Biochemist: What is the target here, and where on it does the binder sit? I have these two sequences.

Target, an IrrE N-terminal-like domain-containing protein from Bosea, possibly one domain of it: MRHAFLTDEQIDARALAHRRGLGFRDDRAIDFAKLMARLKARYPNFTYERFADDSLGEAEAQWDSQAKRLLIADTIFEGADRGEGRALMAVAHAVGHALLGHEGTFNRSPSGSPAERFSPKLRSMEYQARRYAAAFLIPDTPAVRALDATGLSRRYHVSMSAAIVRHSELRSGENASVSPSRPGGIAG

Starting binder, a 66-residue minibinder: MLEELREIYEDLLKEFIELQKEFKKFMKNGKNDPEERRYYIAELKNYQRQLQIVKKLIEEEKEEEQ

The two are predicted to dock like this:
Amino acid sequence: MRHAFLTDEQIDARALAHRRGLGFRDDRAIDFAKLMARLKARYPNFTYERFADDSLGEAEAQWDSQAKRLLIADTIFEGADRGEGRALMAVAHAVGHALLGHEGTFNRSPSGSPAERFSPKLRSMEYQARRYAAAFLIPDTPAVRALDATGLSRRYHVSMSAAIVRHSELRSGENASVSPSRPGGIAG
Amino acid sequence: MLEELREIYEDLLKEFIELQKEFKKFMKNGKNDPEERRYYIAELKNYQRQLQIVKKLIEEEKEEEQ
């Protein structure tokens, strides 16, 4: 899959299809260990590795499309393995770059960067990955649309911050145009 | 829950204010890319919507605690 303009609806649909293709139920939170194992099983060249915190600056996770390699900071790996929603969101963001076919090296950092440093293409890819991650963890289904943010957080084991963002996305309906990628919205 | 929601509100508000400052700088730097302008406007609206959602949750939590 190549980078292309995607509507919000298209991003959500791809996230749901990939979630289901990896064997995850619509009504359950994503388990980190199962996600990693199923990605390795589904995509033969996919690899993931841990790295020491701060060895890549402030990065929490990285996707390298050339190497087909996902790097996960030690604290993020341990948090995701314990079921911490914020940690899993950081992983899902990097997985979004991978499964959307974004070419390049993409770091996920908690502080983000000013929007003026991003080219229009990079902003679009970051927007897509961020929305993808939320949609992958919290799928767009009729049952999910009936939940408020508290219900989403409880059902899908995501932070309240991430649940609020996703609830807002599901309530606003589809935005007709996809904005260029945005730096550092709500960190998930 | 109420303490967590208040922290989320404060974080969203800080990010919203920072984005407003970035938007003002963007507007002052002359005629800028229409895609960038649309980005800022969409993001500011997203923050406003999220702040309203959190404010409602805070109000509901206060009523629940009586």

Structural biologist: The site is mostly helical. One stretch runs from Ala115 to Arg130, another from Met160 to Ser172, with Asp8 and the loop residue Phe5 at one edge. It mixes greasy patches, such as Ile164, with charged residues, such as Asp8 and Arg123. Every structure and every binding effect we discuss is a computer prediction, and nothing has been measured.

Biochemist: How does the starting binder meet it?

Structural biologist: With two helices. On helix 1, Glu4 and Ile8 contact the target's Met160, and Ile8 also reaches Ser161 and Ile164. On helix 2, Gln50, Ile53, Val54 and Leu57 gather around the target's Ile164, while Arg49 hydrogen-bonds to its Ser168.

Biochemist: Take the first mutant, Y40F + A42K, on helix 2. What do Tyr40 and Ala42 do beforehand?

Structural biologist: Neither has a steady target contact. The double mutant comes out ahead in the prediction and becomes the parent, the best design so far. Lys42 now forms a salt bridge with the target's Asp8 and lies against its Tyr127, while Phe40 meets Arg123. The pose also shifts. Opposite charges plausibly help at 42, but the two mutations can't be separated.

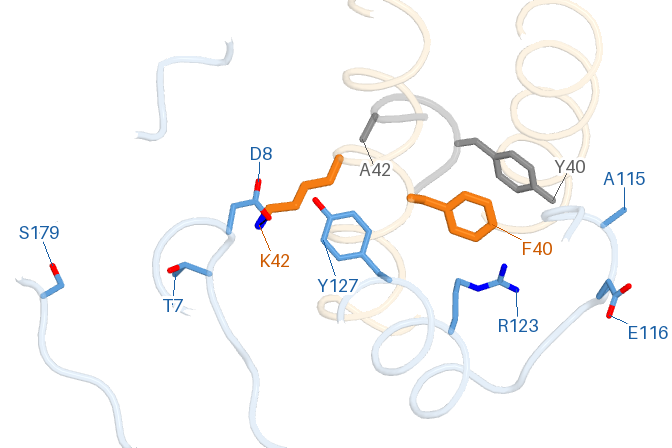
Close-up of Y40F + A42K, with the old side chains in gray, the new ones in orange and target residues in blue, including Asp8, Arg123 and Tyr127. Here and below, any dashes link polar atoms that lie close in one sampled model; the discussion ignores those that don't recur across predictions.

Biochemist: Next on that parent, Q50R. What does Gln50 touch?

Structural biologist: The target's Val165. Predicted affinity increases, so Arg50 is carried forward. Arg50 still rests against Val165, so its own contacts don't explain the gain. The pose moves again, and the binder's Tyr39 now meets the target's Arg123 instead of Phe5, Ser124 and Tyr127.

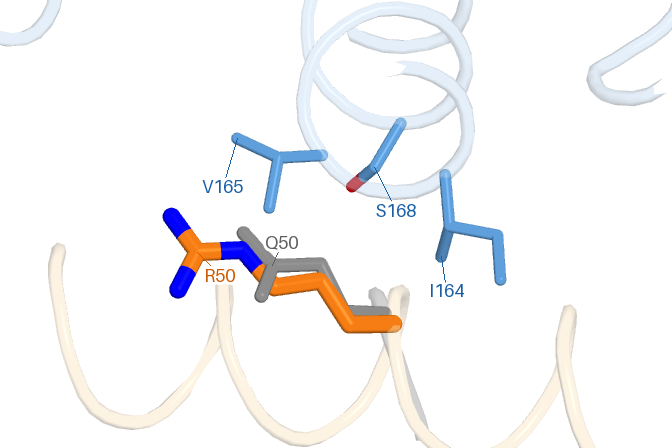
Close-up of Q50R, with the target's Ile164, Val165 and Ser168.

Biochemist: Then V54A, one turn further along helix 2. Val54 sits against the target's Ile164, doesn't it?

Structural biologist: It does. The smaller side chain comes out ahead in the prediction, and Ala54 joins the parent. Yet it only grazes Ile164, so contacts don't account for the result. Alanine's stronger preference for helices may contribute.

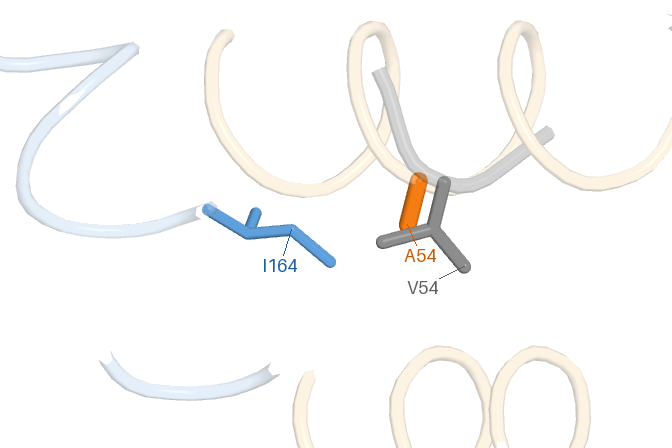
Close-up of V54A, with the target's Ile164.

Biochemist: What about R49Y? It swaps a long, charged side chain for an aromatic one.

Structural biologist: Arg49 lies against the target's Ser168 and Ser172. With tyrosine there, predicted affinity decreases sharply, and the parent stays. Tyr49 contacts Ser168 and Arg171, but the pose shifts, and contacts elsewhere disappear: Ile8 with Ile164, and Glu43 with Tyr127. Perhaps a rigid ring can't replace arginine's flexible, charged chain here.

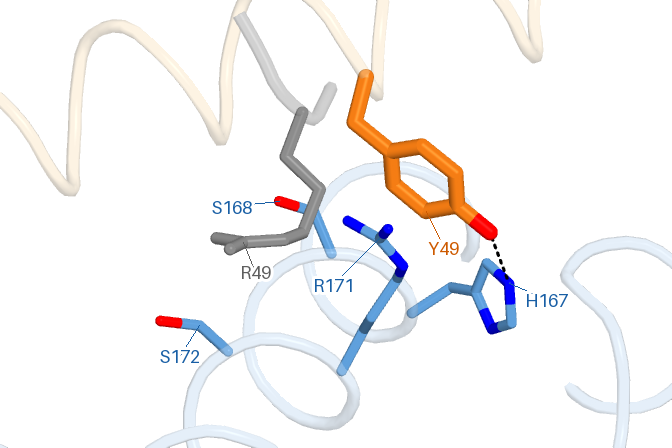
Close-up of R49Y, with the target's His167, Ser168, Arg171 and Ser172.

Biochemist: K56E reverses a charge on helix 2. Does Lys56 contact the target?

Structural biologist: Not steadily, and neither does Glu56. Even so, the mutant falls behind in the prediction and is dropped. The contacts offer no explanation.

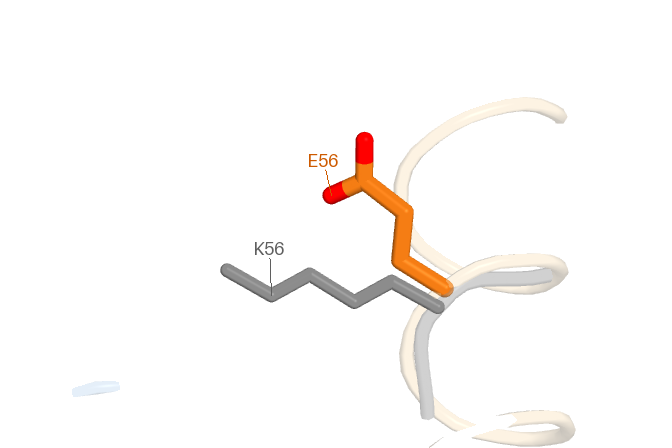
Close-up of K56E, where no target residue is close enough to be drawn.

Biochemist: Back to 42, with K42M. That keeps the length but removes the charge.

Structural biologist: Lys42 makes the salt bridge with the target's Asp8, and it both hydrogen-bonds to and lies against Tyr127. Predicted affinity decreases with methionine, so Lys42 stays. Met42 keeps only the contact with Tyr127. Losing the positive charge opposite Asp8 is the likely reason.

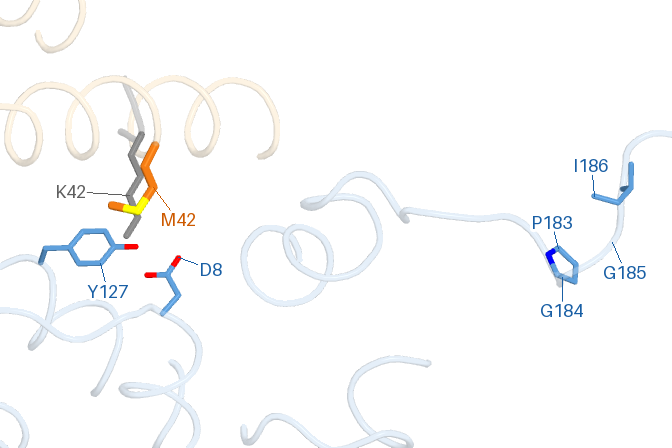
Close-up of K42M, with the target's Asp8, Tyr127 and residues Pro183 to Ile186.

Biochemist: Now F26Y + K56E, which pairs a helix 1 mutation with the charge reversal at 56. What do those positions touch?

Structural biologist: In the parent, neither has a steady target contact. The pair comes out behind in the prediction, and the parent is unchanged. Tyr26 still reaches nothing on the target, and Glu56 only brushes Arg171. K56E alone also lowers the prediction, but what F26Y adds can't be read from this pair.

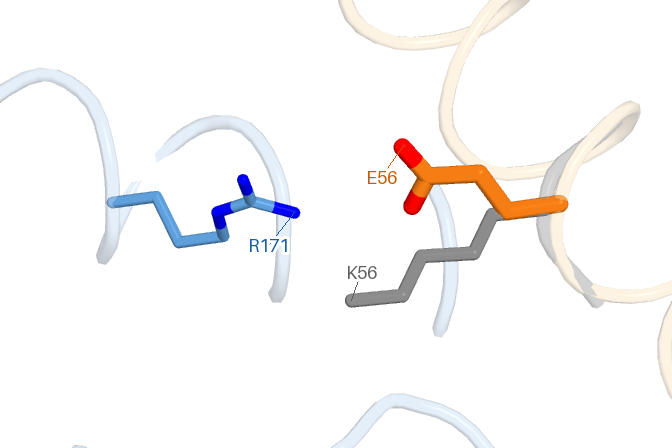
Close-up of K56E from the double mutant, with the target's Arg171.

Biochemist: Y39T + K42N + R49L alters three contact positions on helix 2 at once.

Structural biologist: Before the change, Tyr39 meets the target's Arg123, Lys42 holds Asp8 and Tyr127, and Arg49 lies along Ser168 and Ser172. The triple mutant drops far behind in the prediction, so none of it is kept. Thr39 makes only marginal contacts, Asn42 has no steady one, and Leu49 keeps Ser168 alone as the pose shifts. Losing two positive charges from the interface fits the drop, though no single mutation can be blamed.

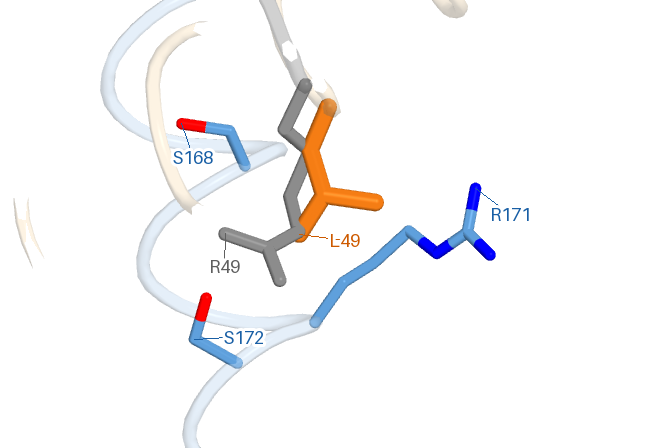
Close-up of R49L from the triple mutant, with the target's Ser168, Arg171 and Ser172.

Biochemist: K25E is another charge reversal, this time on helix 1.

Structural biologist: Lys25 has no steady target contact in this parent, and Glu25 has none either. The prediction hardly moves, so the parent stands. That is what one might expect of a side chain that isn't engaged.

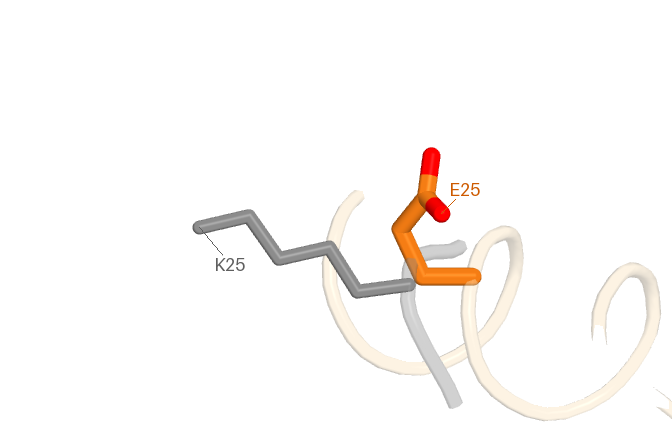
Close-up of K25E, where no target residue is close enough to be drawn.

Biochemist: Y39L + R49K + A54G looks gentler, since Lys49 keeps the positive charge. What is at stake?

Structural biologist: Tyr39's contact with the target's Arg123, Arg49's with Ser168 and Ser172, and Ala54's light touch on Ile164. This mutant also falls far behind in the prediction and is set aside. Leu39 actually gains neighbors, touching Arg123, Ser124 and Tyr127, but Lys49 makes only glancing contacts and Gly54 none. Ile8 also loses Ile164 as the pose shifts. Glycine's tendency to loosen a helix could contribute, but the three effects are entangled.

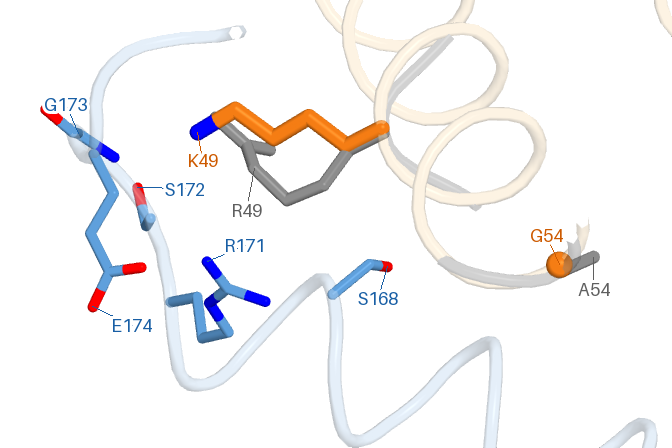
Close-up of R49K and A54G, the old binder laid onto the new pose, with the target's Ser168, Arg171, Ser172, Gly173 and Glu174.

Biochemist: And I8L + K42E + R49Q, which spans both helices?

Structural biologist: Ile8 touches the target's Met160, Ser161 and Ile164; Lys42 and Arg49 have the contacts already described. Predicted affinity decreases greatly, and the parent remains. The modelled pose is too uncertain to read new contacts from. Glu42 would place a negative charge near Asp8, a plausible problem, but the mutations aren't separated.

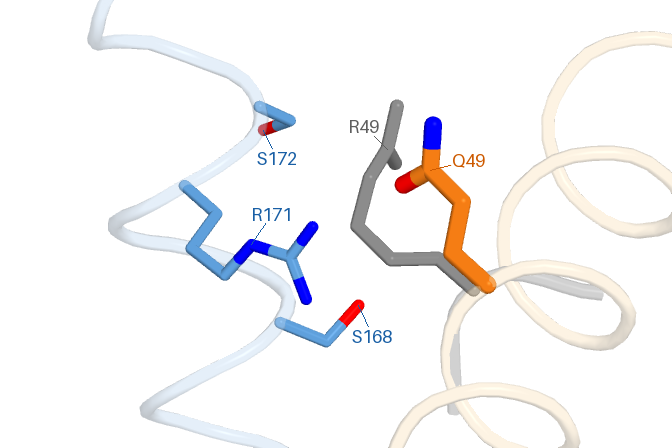
Close-up of R49Q, the variant laid onto the earlier design's pose, with the target's Ser168, Arg171 and Ser172.

Biochemist: L19Y puts a larger, more polar side chain on helix 1. Does Leu19 touch the target?

Structural biologist: Not steadily. Still, the mutant comes out far behind in the prediction and isn't adopted. Tyr19 just reaches the target's Arg123 and Arg130. The pose shifts, and the binder's Tyr39 trades Arg123 for Phe5 and a side-chain hydrogen bond to the backbone of the target's Leu6. The added bulk may be what disturbs the fit.

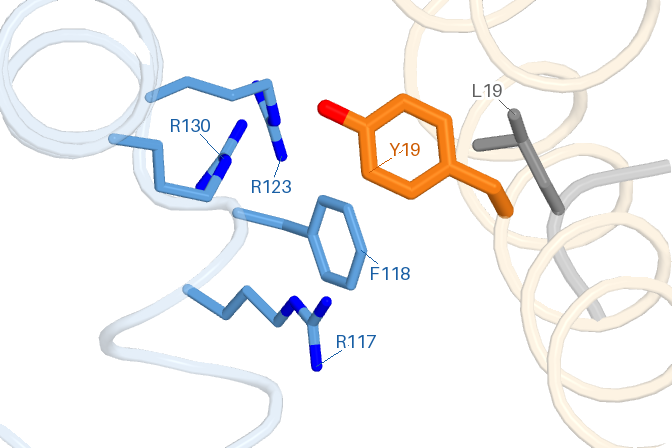
Close-up of L19Y, with the target's Arg117, Phe118, Arg123 and Arg130.

Biochemist: What happens with R38D, a charge reversal on helix 2?

Structural biologist: Arg38 has no steady target contact, and Asp38 doesn't gain one. The two designs are nearly level in the prediction, so the parent is kept. With neither side chain engaged, a small effect makes sense.

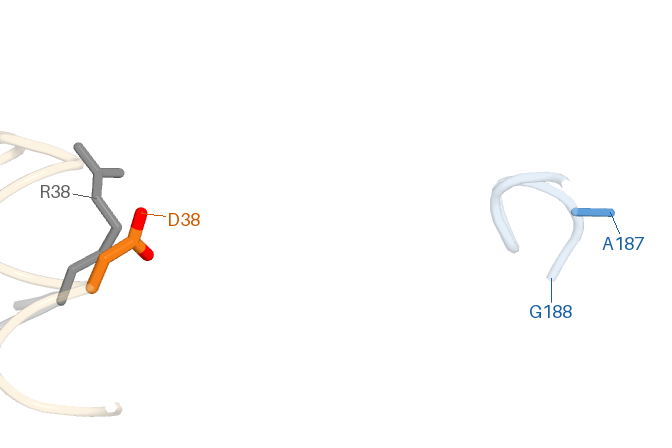
Close-up of R38D, with the target's Ala187 and Gly188.

Biochemist: E36Y exchanges an acid for a large aromatic ring. Where does Glu36 sit?

Structural biologist: On helix 2, against the target's Pro120. The mutant comes out behind in the prediction, leaving the parent in place. Yet Tyr36 touches more: Pro120, Lys121 and Ser124. Tyr39 gains Tyr127 too, as the pose shifts. More contacts don't mean a better prediction here; the ring's bulk may cost something in the fit.

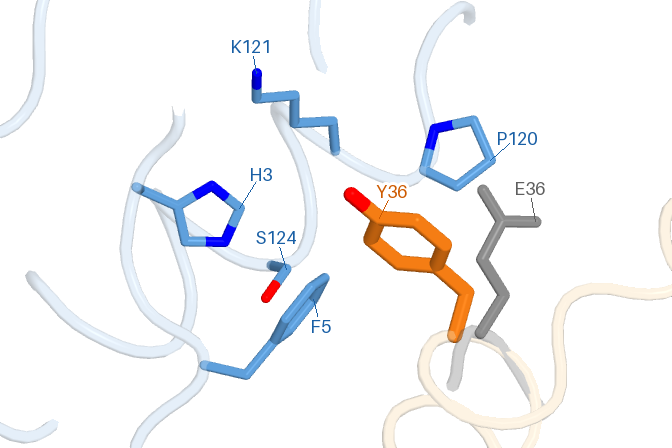
Close-up of E36Y, the old binder laid onto the new pose, with the target's His3, Phe5, Pro120, Lys121 and Ser124.

Biochemist: Now F26Y + P34E + I53V. Which of these faces the target?

Structural biologist: Only Ile53, which touches the target's Ile164, His167, Ser168 and Arg171. Phe26 and Pro34 have no steady target contact. The triple mutant comes out ahead in the prediction and becomes the new parent. Val53 keeps all those neighbors except Arg171, while Tyr26 and Glu34 stay clear of the target. Elsewhere, Asn46 gains a hydrogen bond to Tyr127, and Ala54 settles against Ile164. Those gains fit the result, but credit can't be divided among the three mutations.

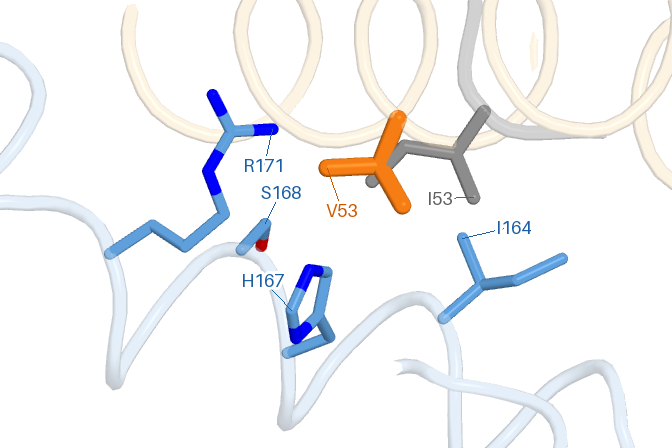
Close-up of I53V from the triple mutant, with the target's Ile164, His167, Ser168 and Arg171.

Biochemist: With that parent, E36M revisits 36. What is Glu36 doing now?

Structural biologist: It touches the target's Pro120 and forms a salt bridge with Arg123. The prediction stays about level, so Glu36 remains. Met36 still covers Pro120 and Arg123, and the binder's Glu22 takes up a salt bridge with Arg123, which may compensate for the lost acid.

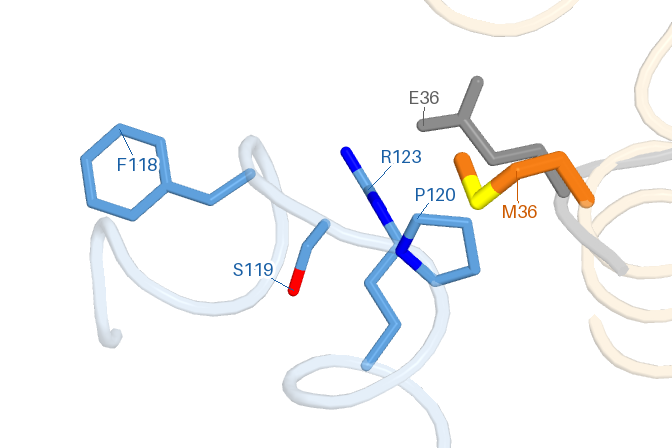
Close-up of E36M, with the target's Phe118, Ser119, Pro120 and Arg123.

Biochemist: And E35L, right beside it?

Structural biologist: Glu35 makes only slight contact with the target's Ser124. Predicted affinity decreases markedly, and the parent holds. Leu35 reaches Phe5, and the shifted pose adds contacts from Leu5, Glu18 and Leu19 to the target's Met160, Pro114 and Phe118. Those gains don't explain the loss.

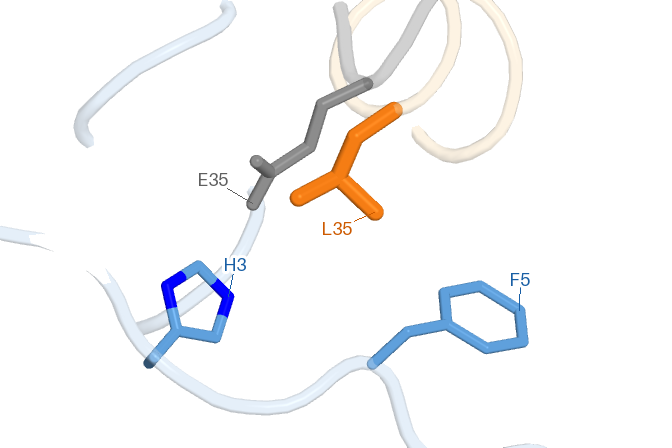
Close-up of E35L, the old binder laid onto the new pose, with the target's His3 and Phe5.

Biochemist: So which design finishes as the best?

Structural biologist: The parent carrying Y40F + A42K + Q50R + V54A + F26Y + P34E + I53V. It comes out far ahead of the starting binder in the prediction, with a confidently modelled interface.

Final binder: MLEELREIYEDLLKEFIELQKEFKKYMKNGKNDEEERRYFIKELKNYQRRLQVAKKLIEEEKEEEQ

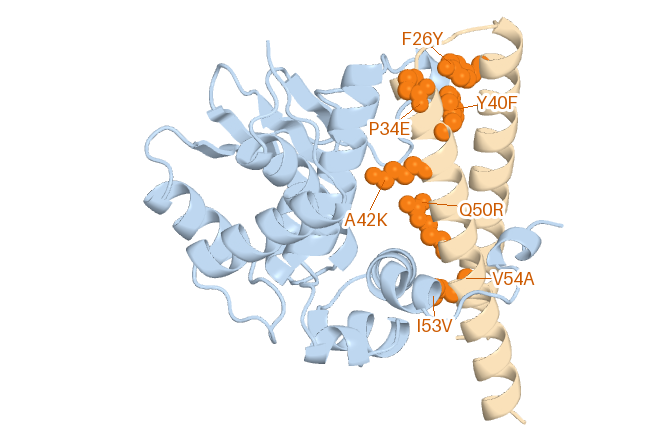
The whole final complex, with the target in pale blue, the binder in pale orange and the side chains that differ from the start as orange spheres.

Biochemist: What does this target want from a binder, then?

Structural biologist: The predictions favor a small greasy core around the target's Ile164: Ile8 on helix 1, with Val53, Ala54 and Leu57 on helix 2. At 54, alanine beats valine; glycine appears only in a losing combination. Around that core, charges should match. Position 42 wants lysine, facing Asp8 and Tyr127: methionine loses ground, and asparagine and glutamate appear only in mutants that do far worse.

Biochemist: And the other positions?

Structural biologist: Keep Arg49 near Ser168 and Ser172. Tyrosine fails there alone; leucine, lysine and glutamine fail only in company, so their own effects are uncertain. Arg50 is favored beside Val165. Position 36 tolerates glutamate or methionine, but not tyrosine, near Pro120 and Arg123. In the final model, Glu43 also pairs with Arg130, and Lys25 with Glu116, though K25E changes little in an earlier parent.

Biochemist: What should a designer avoid?

Structural biologist: Bulk at 19, leucine at 35 and glutamate at 56, even though those positions make little or no steady contact in the parent. Don't judge a mutant by its contact count either: E36Y and E35L both gain neighbors and still fall behind. One untested concern remains: the binder's Glu60 lies close to the target's Asp148, and like charges repel.